User: The target is XisI from Cyanophyceae: MERLEYYRECIQKLLMEYSQGKTIDGEIDIEIIFDTQRDRYLLVNLGWNEHRRIYNCILHLEIKNGQIWIQRNQTDIKIAEKLVEIGIPKQDIILGLQPVYVREDTGFGVA

The starting nanobody, numbered sequentially along its chain, is: DVQLQASGGGSVQAGGSLRLSCVASQNNIEGLAYGWYRQVPGSQRERVALINPRSTDYAGSVEGRFTISRDNAKNSIYLQMNNLKPEDSAVYYCRAMLLSDYWGQGTQVTVSS

Predicted structure:
């Protein structure tokens, strides 16, 4: 399997597994948004809690320049560590929520 | 959920061979990563082999002696263990590595001098 094809499969399977264990509660759904053309992968909560509109990105991963970017993670899941365990090199994982100078201390890629 | 069934453990003299098997309940194991781990009493589990769709990886202590492989048609992952040594004696576990951790039951490998 080609490297970026493997990365796309890993991201999609991780996000699908997370979403499958969630039920609709109070008219709130998890929306799965996969754009394999631009390599953008999101899970979004959306719906209503009584009169409040719920719209919240839970997870945002993307592939840029051959590297997996973790742009948002509102879960308690250690996504970067999971990716390493399945054989993705640390230099190919970018903690997008961290500024560059912080990334130098993480052991992951800096971009 | 992924269900894992591990087998093939047993007793063997040093220099012998064993083949461990792990059967997964899901049909398409292509695109998943799997590992073989071992544990001796009083220690943590250590990974001895990893397989994913791109590559395999081995612990230094088993490299050249152990081979991890998969058969997608049988939903099976194997560990061929050659030239076994007494220090390879352990309980061996297969693991499916994804968001959730799925472990098989252990299979005992005992290598006598």

Model: All structures and binding outcomes here are computational predictions, and none has been measured.

User: The first round makes R95N, M97Y and D101E in the nanobody's CDR3. R95 and D101 form salt bridges with target E85 and K82 respectively, while M97 grazes target E85 and I86. What happens?

Model: Predicted binding is far weaker, and no reliable pose emerges. Disturbing both salt bridges may be responsible, but the three mutations cannot be separated.

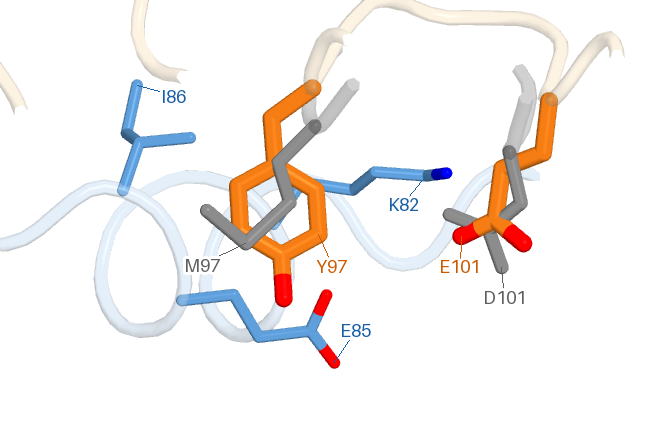
M97Y and D101E near target K82, E85 and I86, with old side chains gray, new ones orange and target residues blue. In every panel, a dashed line is a polar contact in that particular model; the text counts only contacts that most of the models share.

User: What about A33M in CDR1, where alanine rests against target I86?

Model: It ranks far lower, with no dependable placement on the target. Methionine is probably too large for the space.

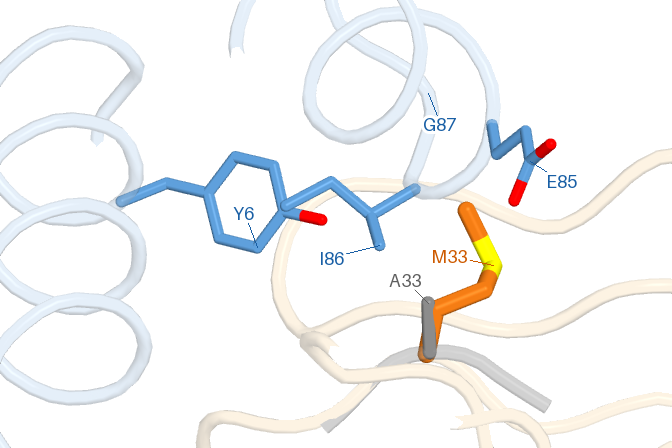
A33M with target Y6, E85, I86 and G87.

User: G31 in CDR1 only brushes target Y6, E9 and K13. How does G31L fare?

Model: Computed binding is about the same. L31 and L98 now lie against target K13, but E30 loses its backbone hydrogen bond to that lysine, perhaps an even trade. The starting design remains the template.

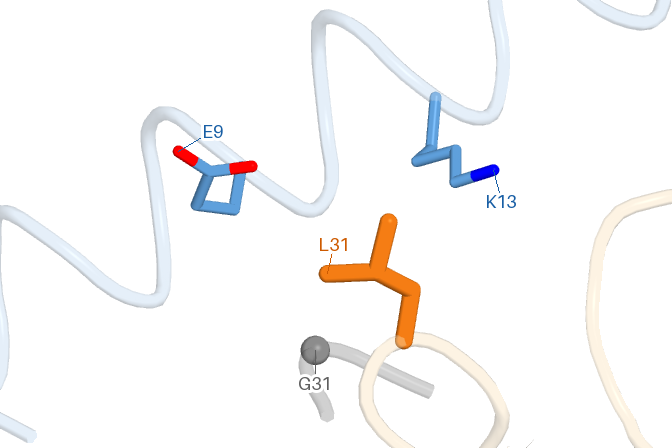
G31L with target E9 and K13.

User: Next come L50Q and R54D in CDR2, with L99I in CDR3. L50 skims target E85, I86 and G87. R54 hydrogen-bonds to the target's M1 backbone and leans on R3 and Y6. L99 nestles among target L14, E17, Y18 and I77, its backbone bonding to E17 and K82.

Model: The combination is far inferior by the score and yields no trustworthy pose. Isoleucine, branching nearer the backbone, might fit leucine's niche poorly, though either CDR2 mutation could be responsible.

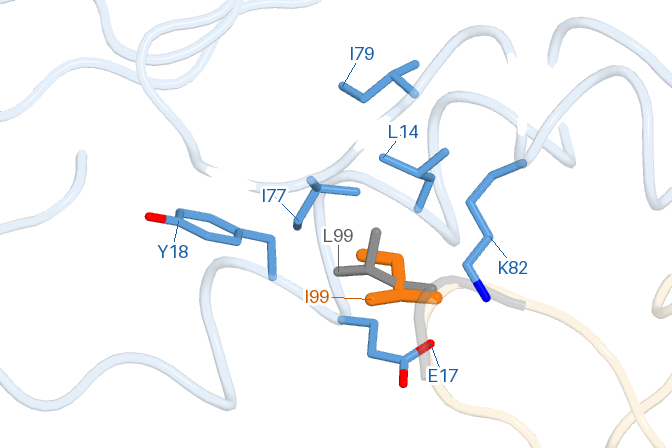
L99I with target L14, E17, Y18, I77, I79 and K82.

User: And R54L alone, replacing that arginine beside target M1, R3 and Y6?

Model: Predicted binding is stronger, and this becomes the template. L54 gives up the hydrogen bond but still lies against target R3 and Y6, while M97 gains contact with target E85. Leucine plausibly keeps the useful packing without placing a positive charge beside R3.

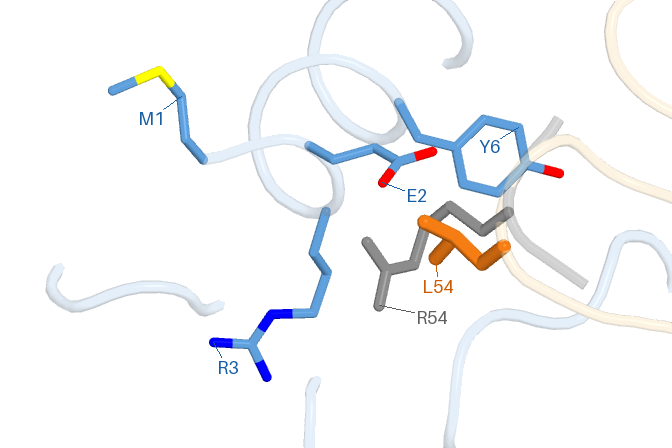
R54L with target M1, E2, R3 and Y6.

User: What does I29L do? This CDR1 position has no consistent target contact.

Model: Computed binding goes up, so I29L joins R54L in the template. L29 makes no steady contact either, but nearby L32 gains a backbone hydrogen bond to target Y6 and packs against target L14 and I86. The mutation may let the loop settle more snugly.

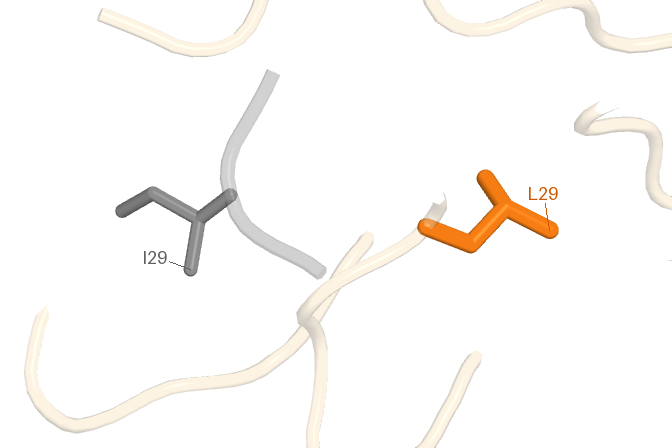
I29L, with the old binder laid onto the new pose and no target residue close enough to draw.

User: S55 in CDR2 also lacks a lasting contact. What about S55G?

Model: That ranks lower. Glycine adds no contact, and L32 loses its hold on target Y6, L14 and I86. A more flexible CDR2 might unsettle the neighboring loop.

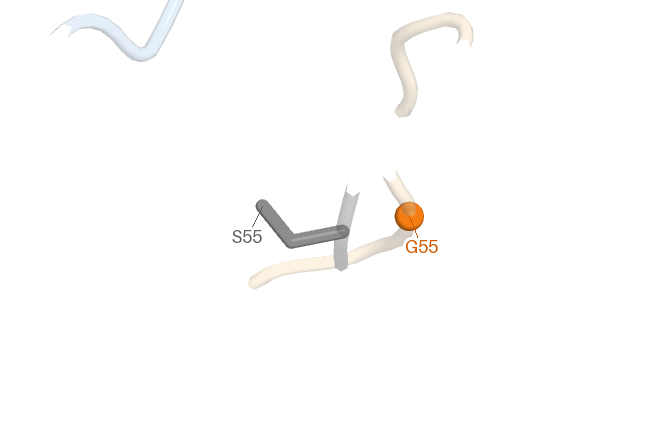
S55G, with no target residue close enough to draw.

User: Now take N28L, P53G and L98A. N28 in CDR1 has no regular contact, P53 in CDR2 sits against target M1 and Y6, and L98 in CDR3 bonds through its backbone to target K82.

Model: Together they are predicted to diminish binding sharply. Without a credible pose, there are no contacts to explain why.

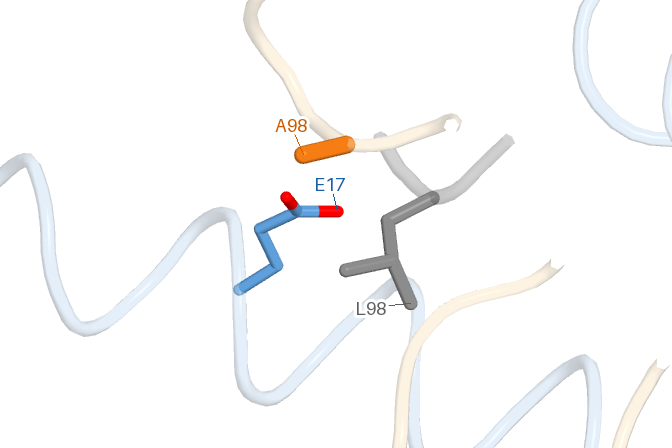
L98A with target E17.

User: What if P53G alone removes the proline ring from target M1 and Y6?

Model: It is inferior by the score. G53 forms a backbone-to-backbone hydrogen bond with target M1, but the ring's packing is gone, and R95 and M97 stop packing against target E85. Proline's shape and rigidity seem worth more than the new bond.

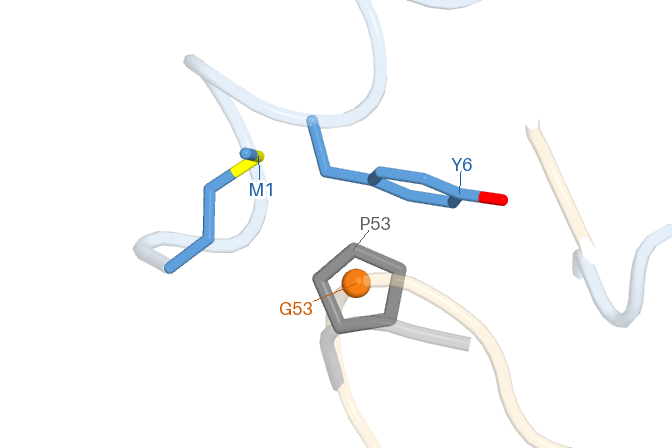
P53G with target M1 and Y6.

User: How about L99E, at the leucine surrounded by target L14, E17, Y18 and I77?

Model: Computed binding goes down steeply. E99 trades those contacts for a salt bridge with target K13. L98 reaches target C10 and L14, and L54 reaches target E2, but L32 loses its hold. A charged group probably cannot occupy this largely hydrophobic niche, especially beside the acidic E17.

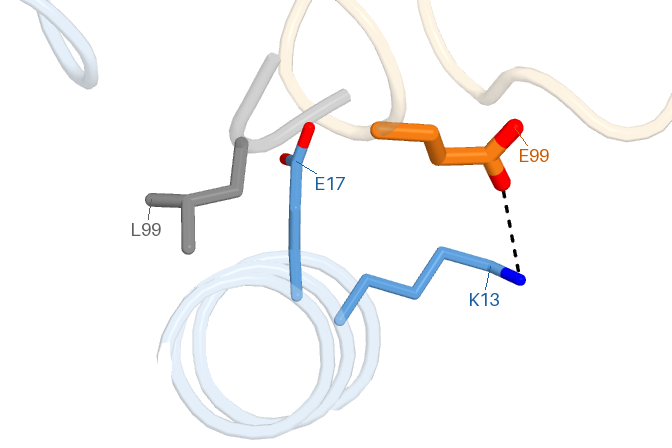
L99E with target K13 and E17, the old binder laid onto the new pose.

User: Another round combines L29N, P53G and L98A. L29 has no steady contact, P53 rests on target M1 and Y6, and the L98 backbone bonds to target K82.

Model: Predicted binding is weaker. N29 stays out of contact, A98 keeps the backbone bond, G53 only grazes its partners, and M97 leaves target I86. Since P53G ranks lower alone, it could account for this, leaving the other mutations' effects unclear.

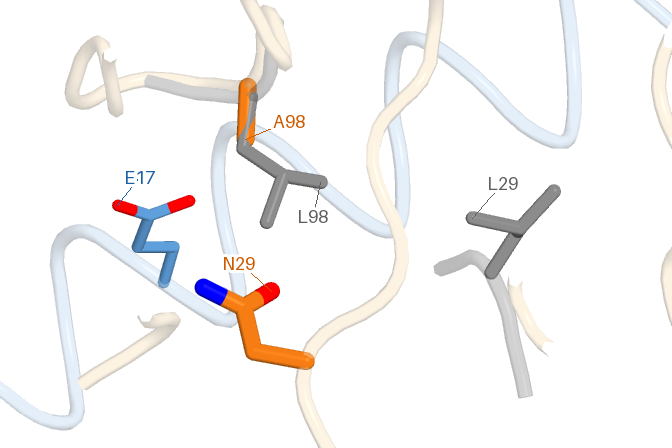
L98A and L29N with target E17.

User: S100 in CDR3 hydrogen-bonds to target E17 through both backbone and side chain. What follows from S100G?

Model: The design ranks lower. Only the backbone bond survives, and L32's contacts with target Y6, L14 and I86 lapse, although E30 regains its backbone bond to target K13. The hydroxyl likely helps fasten CDR3 to E17.

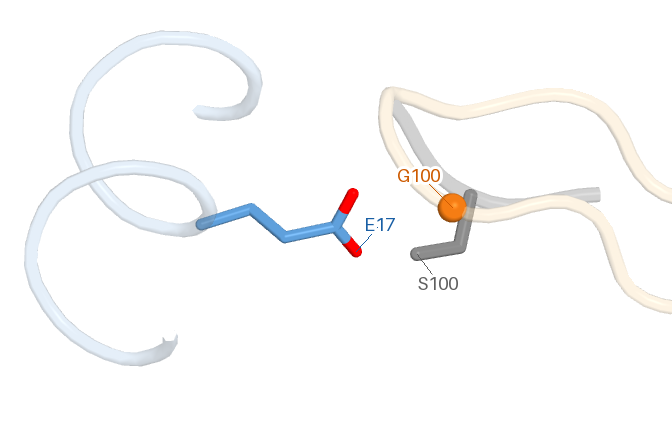
S100G with target E17.

User: Consider E30D, R95A and D101E. E30 in CDR1 lightly touches target K13. R95 pairs with target E85 and D101 with target K82, each also lying near the other, like-charged residue.

Model: Predicted binding is much weaker. None of the new residues holds a steady contact, and L32 loses its hold, though L98 meets target K13. Losing both salt bridges is a plausible cause, but no single mutation can be blamed.

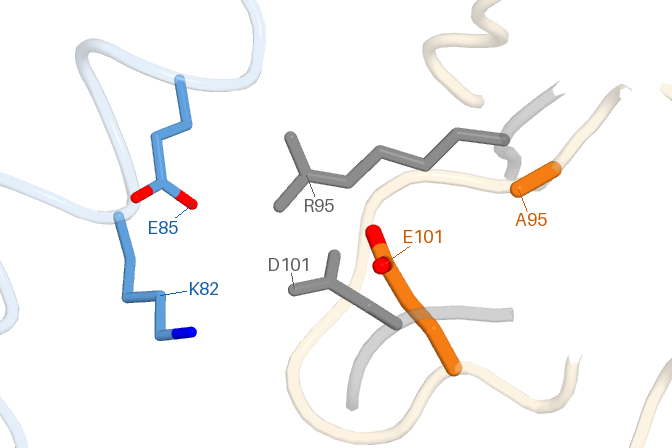
R95A and D101E with target K82 and E85.

User: And D101N alone? The aspartate bridges to target K82 but sits near the negative target E85.

Model: It is predicted to diminish binding. N101 has no stable contact, and L32 swaps its earlier interactions for packing on target Y6. New contacts from E30 to target K13 and L50 to target I86 do not compensate. The salt bridge apparently outweighs any repulsion from E85.

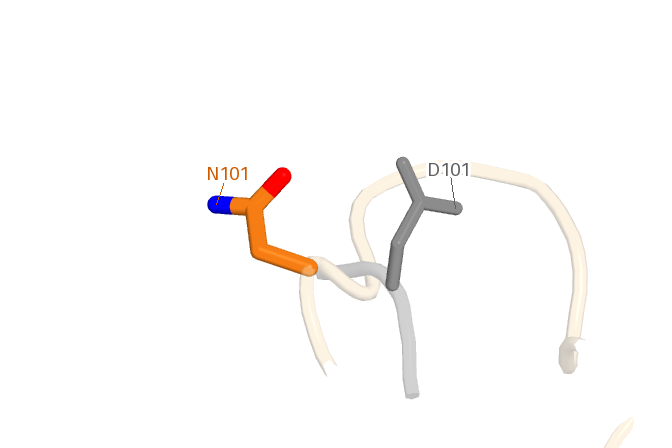
D101N, with the old binder laid onto the new pose and no target residue close enough to draw.

User: What about G31F, L98A and S100T? G31 has no steady contact in the template, the L98 backbone bonds to target K82, and S100 hydrogen-bonds to target E17.

Model: This set is superior by the score and becomes the template. F31 makes no consistent contact, A98 keeps the backbone bond, and T100 preserves both kinds of bond to E17. E30 gains a salt bridge with target K13, though it also nears target E9. R95 and M97 lose packing on target E85, and L99 loses its bond to K82. The new bridge may help, but no mutation can be credited individually.

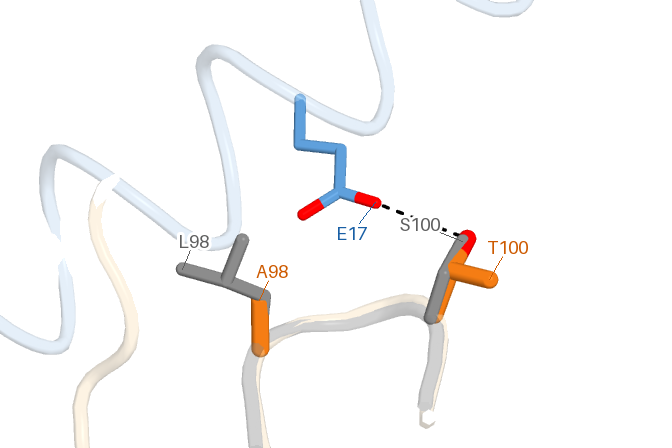
L98A and S100T with target E17.

User: How does D101L fare, replacing the aspartate paired with target K82 and close to target E85?

Model: It ranks far lower. L101 scarcely reaches either residue, and A98 loses its backbone bond to K82, although L99 regains one and E30 adds one to target K13. As with asparagine, the missing negative charge is the likely problem.

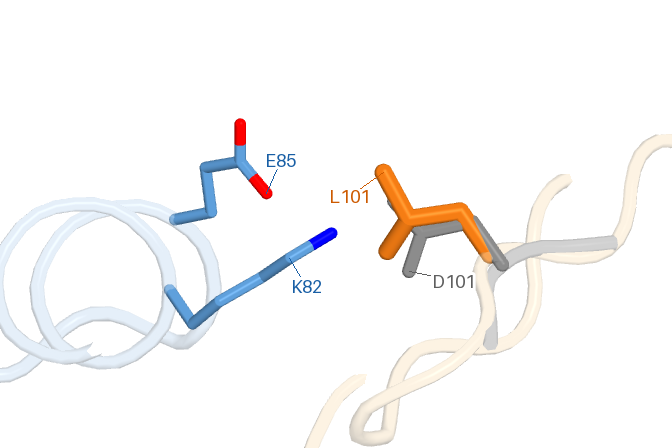
D101L with target K82 and E85.

User: Which design is best overall, and what does this target want?

Model: The best carries I29L, G31F, R54L, L98A and S100T, with far stronger predicted binding than the start and a confidently modelled interface: DVQLQASGGGSVQAGGSLRLSCVASQNNLEFLAYGWYRQVPGSQRERVALINPLSTDYAGSVEGRFTISRDNAKNSIYLQMNNLKPEDSAVYYCRAMALTDYWGQGTQVTVSS

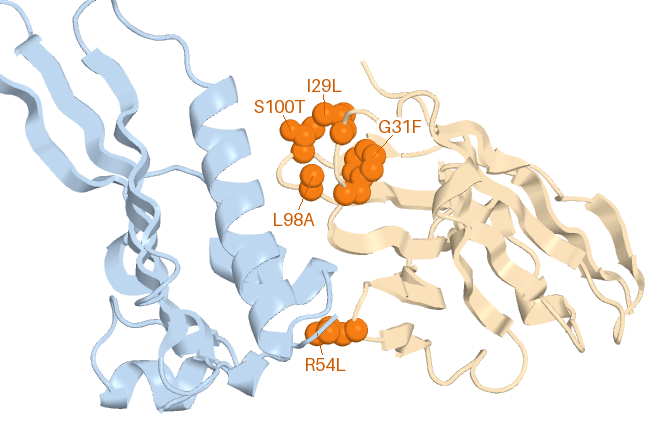
The whole final complex, with the target pale blue, the binder pale orange and side chains that differ from the start as orange spheres.

The predictions favor hydrophobic packing flanked by polar anchors. Binder L99 sits among target L14, E17, Y18 and I77, while binder L32 lies against target E9, C10, K13, L14 and I86, apparently helped by leucine at 29. Beside target I86, binder position 33 favors small alanine. Near target Y6, proline suits binder position 53, and leucine outranks arginine at 54.

For the anchors, the predictions favor a hydroxyl at binder position 100 for target E17 and aspartate at 101 for target K82. Binder R95 and E30 pair with target E85 and K13, though neither is tested alone, and binder R47 and N52 hydrogen-bond to the target backbone at E85 and I86.

The changes to avoid in the binder are methionine at 33, glutamate at 99, neutral replacements at 101, and glycine at 53, 55 or 100.